Nanobody design against an Arthrobacter N-acetyltransferase

The starting design is a 120-residue nanobody that lays CDR3 along the strands of its target, a RimJ/RimL family protein N-acetyltransferase from Arthrobacter, while CDR1 and CDR2 rest against a helix. All structures and binding effects described here are inferred by computation, not observed in experiments.

Target sequence: MLLKAATPEDLGAYLHGGAESLAAVLGVSIPAGWPEYPWLIDFTLKALLKQPGQAEWRMYYFLDPELGVLLGSGGYKGPPKNGTVEIGYEIAPGFRGQGYATAAVRQLVDRAFNTVEVAAVEARTLPHTNASGAVLTKAGFACQGIVPDEQTGQAWLWRKTRPEHDP

Starting design: QVQLQESGGGLVQPGGSLRLSCAASGFTLSSAPMSWVRQAPGEGREWVSSITPDGDRTFYAKSVKGRFTIARDNVKNTLYLLMDSLKSDDTAVYYCAKTGELFNPELASWGQGTQVTVSS

Numbering is sequential along each chain and follows no antibody scheme. Binder P33, S50, F59 and T99 surround target W39 on the helix. Nearby, binder R57 forms a salt bridge with target D42, and binder D54 and D56 pair with target K46. In CDR3, F103 lies against target L40, M59 and glycine-rich strands, while L107 rests on target R124, T125, L126 and T152.

Round 1 introduces T99->H in CDR3, and computationally this binder compares favorably with the starting design. Histidine keeps threonine's contact with target W39, and its flat ring may suit the indole better. Binder S109 loses a backbone hydrogen bond to target Q151. This becomes the working design.

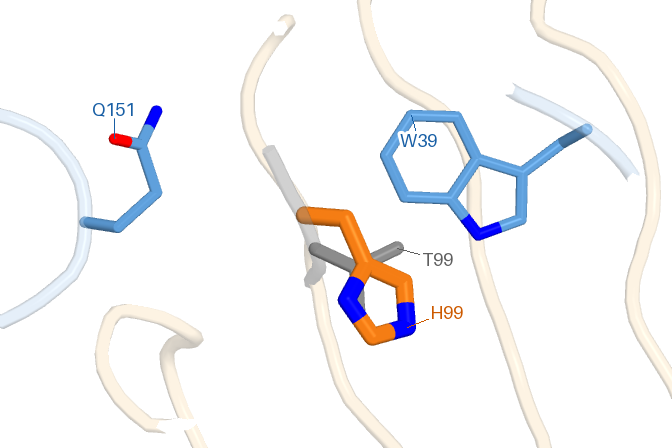
T99->H near target W39 and Q151, with the old side chain gray, the new one orange and target residues blue. These views use one predicted model apiece and draw its polar contacts as dashes; the text goes by what most predictions agree on, which may be fewer bonds.

In round 2, with R57->L and F59->L in CDR2 and G100->N in CDR3, the binder is expected to bind far less tightly. No reliable placement emerges. The leucines cannot reproduce the salt bridge to target D42 or the aromatic face against target L15, P38 and W39, though either loss is only a possible cause. The changes are dropped.

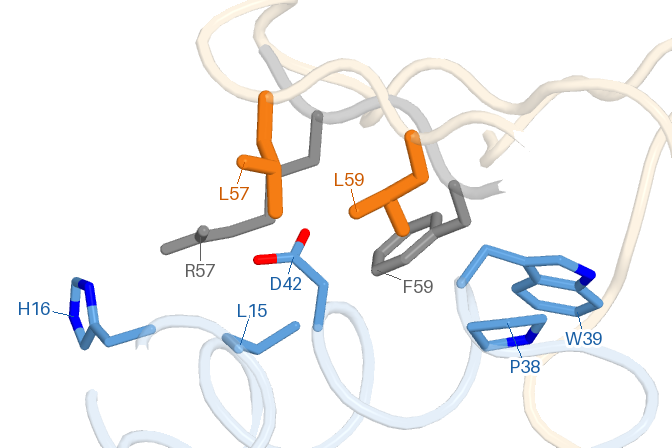
F59->L and R57->L near target L15, P38, W39 and D42.

If we introduce P33->N, T52->M and L102->T in round 3, the prediction is much looser binding. The original residues touch target W39, D42 and the K77/E86 pair, respectively. With every CDR altered and the binding geometry uncertain, no single change can be blamed, and none is kept.

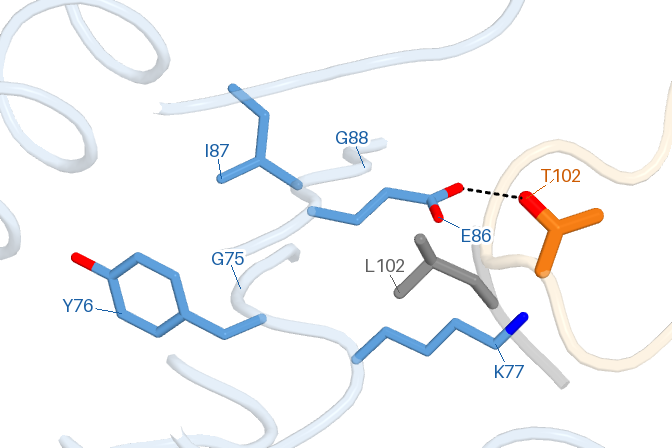
L102->T beside target G75 to K77 and E86 to G88.

Round 4 combines P33->V, F59->I and P105->F, and affinity is estimated to be far lower than the working design's. The complex cannot be modelled with confidence. The prolines normally meet target W39 and Y37 and may also hold their loops in shape, while isoleucine lacks the ring that covers target P38. The working design stays.

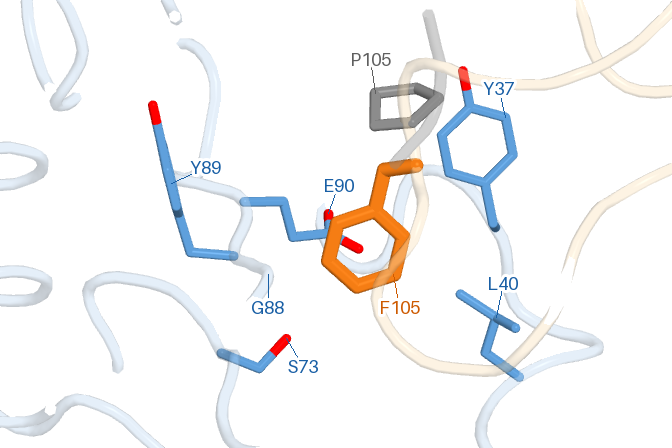
P105->F near target Y37, L40 and Y89.

Round 5 makes E101->D in CDR3, which is computed to bind comparably to the working design. Glutamate rests against target K77 in this comparison, and the shorter aspartate adds a salt bridge to it. The cost of desolvating the charges may offset their attraction. E101 is retained.

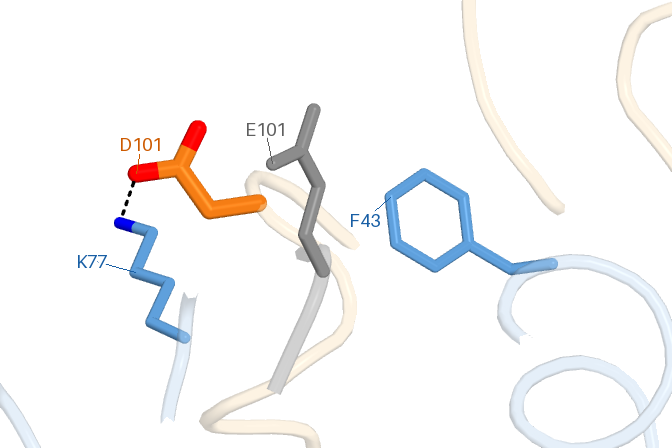
E101->D with target F43 and K77.

With F59->Y, N104->W and L107->T in round 6, much weaker binding is expected. The variant has no dependable docked position. Tryptophan may be too large where asparagine only grazes target E86 to G88, and threonine offers target L126 less nonpolar surface than leucine does. Neither effect can be separated from that of the tyrosine, and all are discarded.

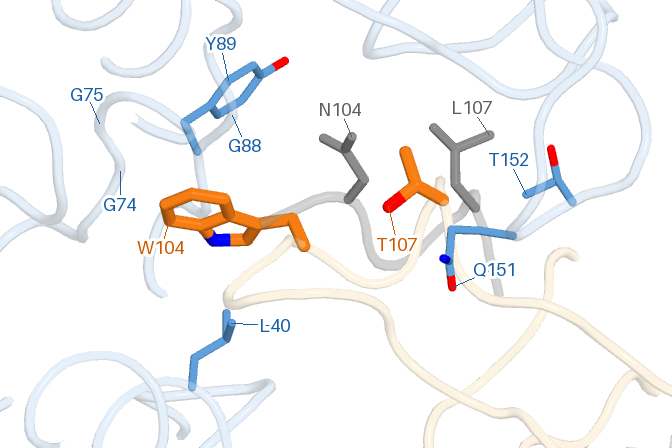
N104->W and L107->T with target G74, G88, Y89, Q151 and T152.

If we introduce P33->L alone in round 7, we see looser predicted binding. Leucine still meets target W39, and binder P105 now does too, but binder T52 leaves target D42 and binder E106 loses its hydrogen bond to target S132. The larger CDR1 residue may shift how the whole nanobody sits. Proline stays.

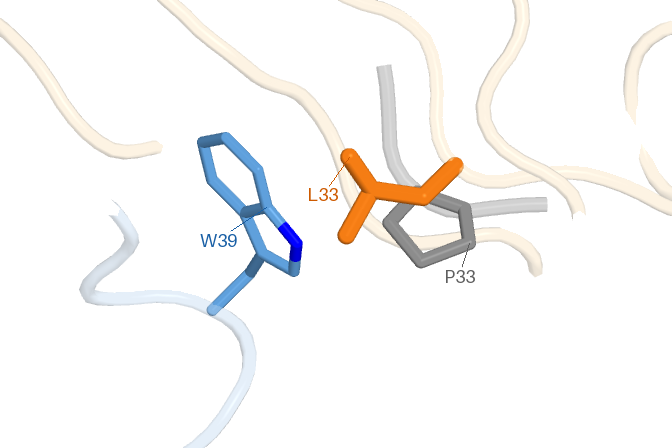
P33->L beside target W39.

Round 8's A108->V variant has a higher estimated affinity than the working design. Both side chains only brush target Q151 and T152, so direct contacts do not explain the gain. Binder E106 acquires a hydrogen bond to the backbone of target L126, which suggests that the branched valine adjusts the shape of CDR3. The change is carried forward.

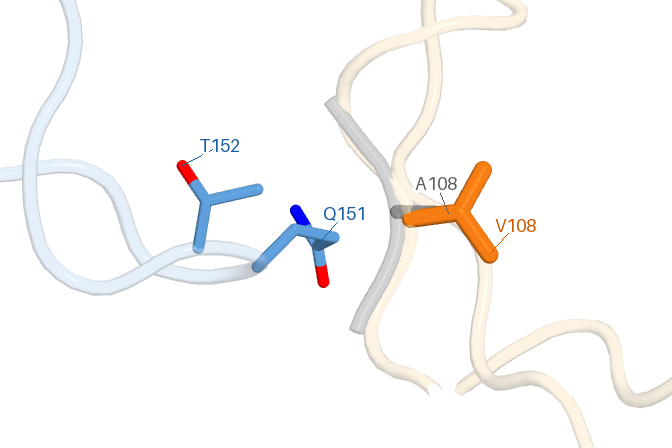
A108->V near target Q151 and T152.

Round 9 puts T52->R in CDR2, and computationally it compares very unfavorably with the working design. Threonine sits against target D42, so a positive charge might seem suitable, yet no convincing complex results. Arginine may be too long for the space, or repelled by target K46 and binder R57. T52 remains.

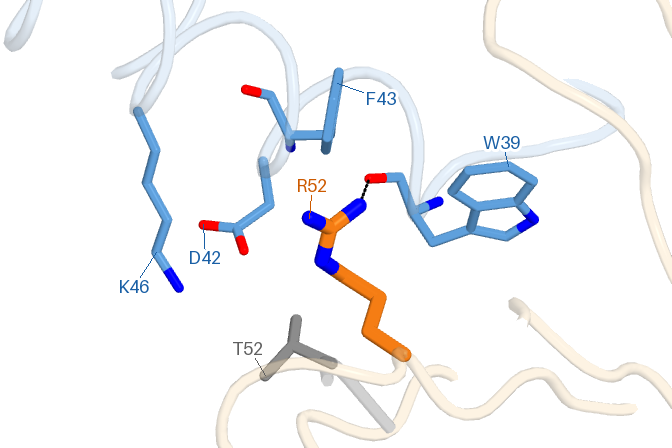
T52->R among target W39, D42, F43 and K46.

With P33->S, D56->E and E106->N in round 10, the binder is expected to hold far less tightly. The original residues supply packing on target W39, a salt bridge to target K46, and hydrogen bonds to target L126, N130 and S132. The variant's position is too uncertain to show which survive. Losing proline may contribute, as in round 7, and the set is dropped.

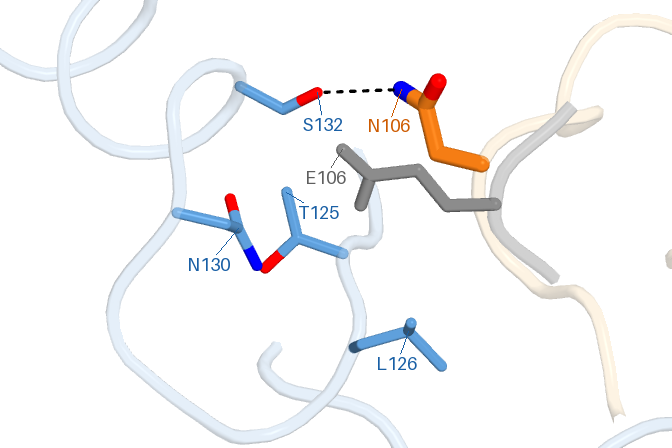
E106->N near target L126, N130 and S132.

If we introduce D54->E, E101->Q and L102->F in round 11, the prediction is tighter binding. Leucine touches target K77, E86 and G88, whereas phenylalanine also covers target G75, Y76 and I87. Glycines leave a strand's backbone accessible to a flat ring, making this a plausible source of the gain, although no variant isolates it. Binder E54 keeps the salt bridge to target K46 but approaches the like charge of target D42, and binder Q101 largely withdraws from target F43. Elsewhere, binder F103 gains packing against target Y89, and binder N104 loses its hydrogen bond to target R124. All three changes enter the working design.

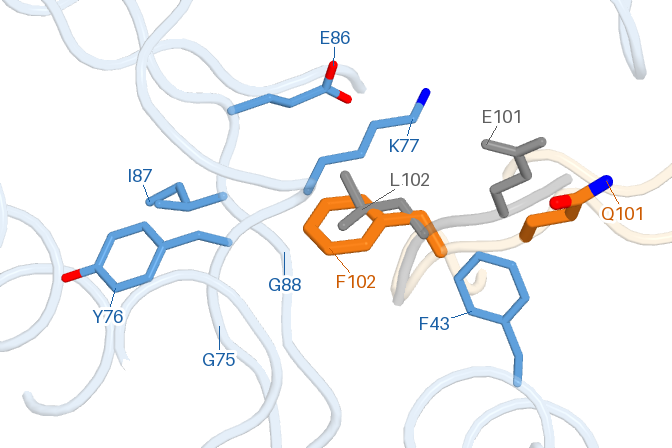
L102->F and E101->Q with target F43, G75 to K77 and E86 to G88.

Round 12's F59->V variant is estimated to have far lower affinity than the working design. Phenylalanine spans target L15, P38 and W39, while valine makes no lasting contact, and the salt bridge from binder K98 to target E150 also disappears. This patch appears to need reach and a broad face as well as hydrophobicity. F59 stays.

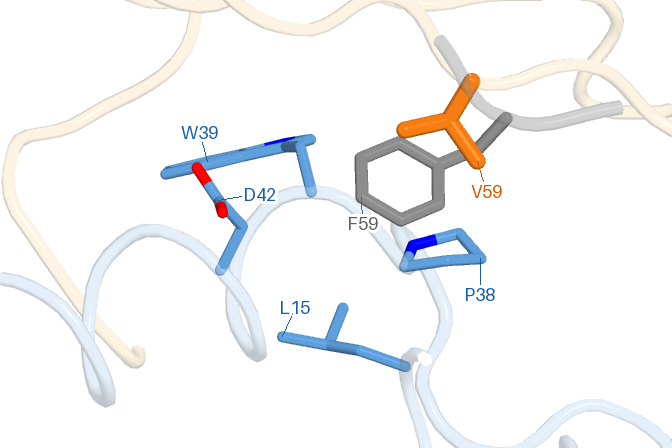
F59->V near target L15, P38 and W39.

Round 13 makes E106->D, which computationally binds about as well as the working design. Aspartate still touches target L126 but gives up the hydrogen bonds to that residue's backbone and to target N130 and S132. These bonds may add little over bonds to water. The change is not adopted.

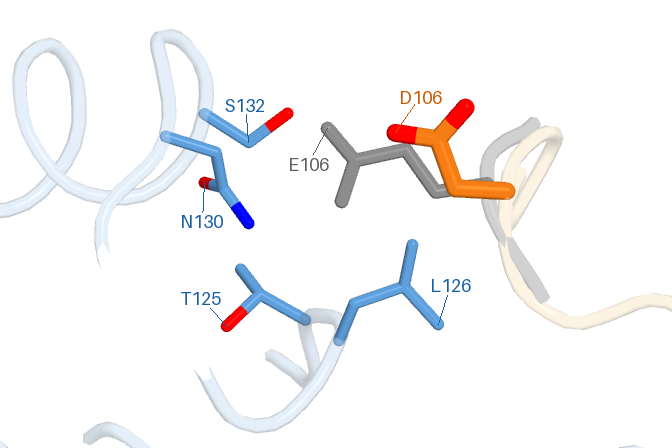
E106->D beside target L126, N130 and S132.

With R57->D in round 14, binding is expected to be much weaker. Arginine lies against target L15 and pairs with target D42, whereas aspartate confronts D42 with another negative charge. It does pair with target K46, but binder E54 loses that same partner. CDR2 probably becomes too acidic for this surface, and R57 is retained.

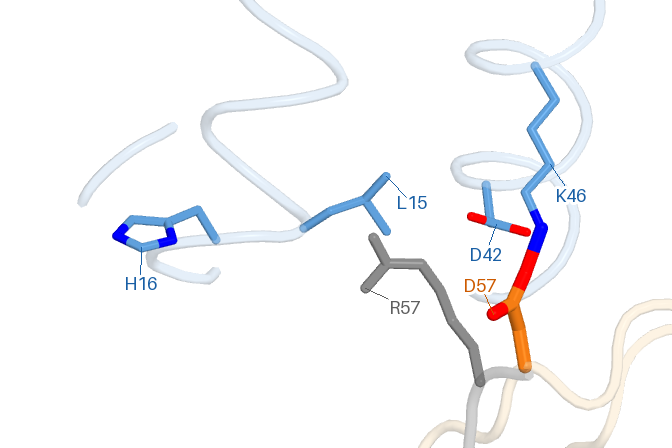
R57->D near target L15, D42 and K46.

If we introduce P33->W, R57->G and G100->Y in round 15, we see far looser predicted binding. No trustworthy arrangement is found. Large rings replace compact residues beside target W39, and glycine removes the salt bridge to target D42, so crowding and lost charge pairing are both possible. The working design is unchanged.

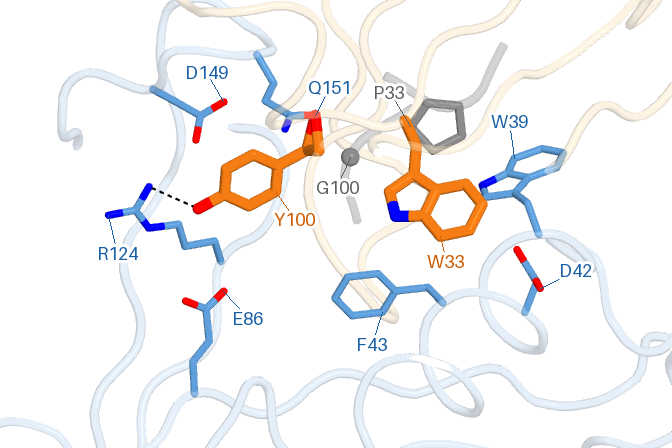
G100->Y and P33->W with target W39, F43 and Q151.

Round 16 combines S35->Y, F59->R and H99->F, for an estimated affinity far below the working design's. The CDR1 tyrosine gains packing on target W39, but the arginine only skims target L15 and the new phenylalanine meets target Y37 instead of W39. Binder S50 leaves target W39, and binder T52 and R57 lose packing on target D42. New CDR3 contacts with target R124 and Q151 apparently cannot offset a loosened CDR2. None of the changes is kept.

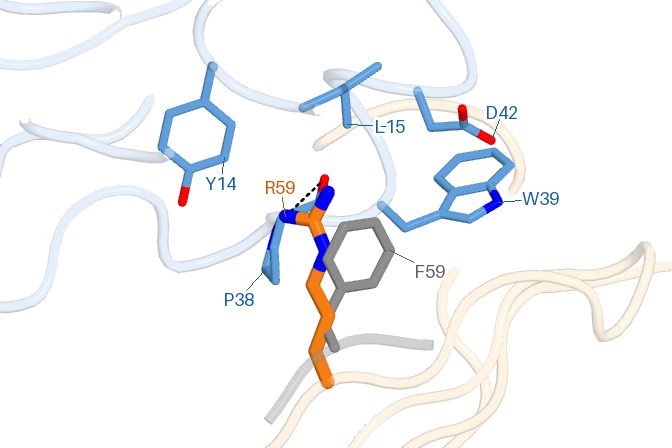
F59->R near target L15, P38, W39 and D42.

Round 17 makes E106->H, and computed binding is comparable to the working design's. Like aspartate, histidine stays against target L126 without glutamate's hydrogen bonds, suggesting that neither those bonds nor the negative charge is essential. E106 remains.

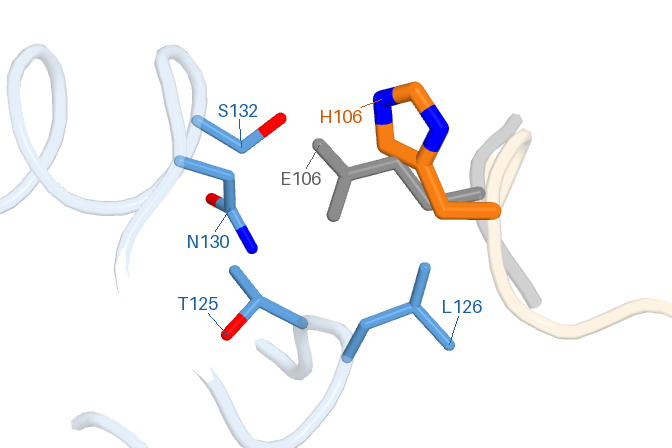
E106->H beside target L126, N130 and S132.

The best design is the working design from round 11, carrying D54->E, T99->H, E101->Q, L102->F and A108->V. It is predicted to bind far better than the starting design, with a confidently modelled interface.

Final design: QVQLQESGGGLVQPGGSLRLSCAASGFTLSSAPMSWVRQAPGEGREWVSSITPEGDRTFYAKSVKGRFTIARDNVKNTLYLLMDSLKSDDTAVYYCAKHGQFFNPELVSWGQGTQVTVSS

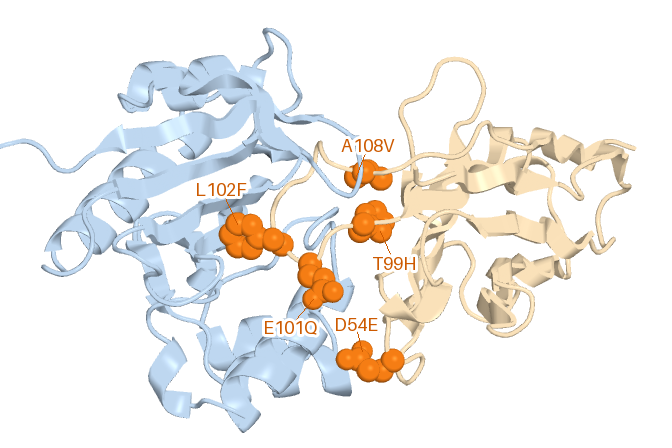
The final complex, with the target pale blue, the binder pale orange and side chains that differ from the start as orange spheres.

On the target's helical surface, the predictions favor a binder with phenylalanine at 59 across target L15, P38 and W39, and with proline at 33 and histidine at 99 beside W39. They also favor matched charges, with binder R57 facing target D42 and acidic residues at binder 54 and 56 facing target K46. On the strands, the preferred design uses its aromatic F102 and F103 and nonpolar L107, though none is tested alone. Valine is favored at binder 108 despite little contact, while binder 101 and 106 tolerate the polar alternatives tried singly. The predictions argue against shrinking binder F59, putting leucine at 33 or arginine at 52, and reversing the charge at 57.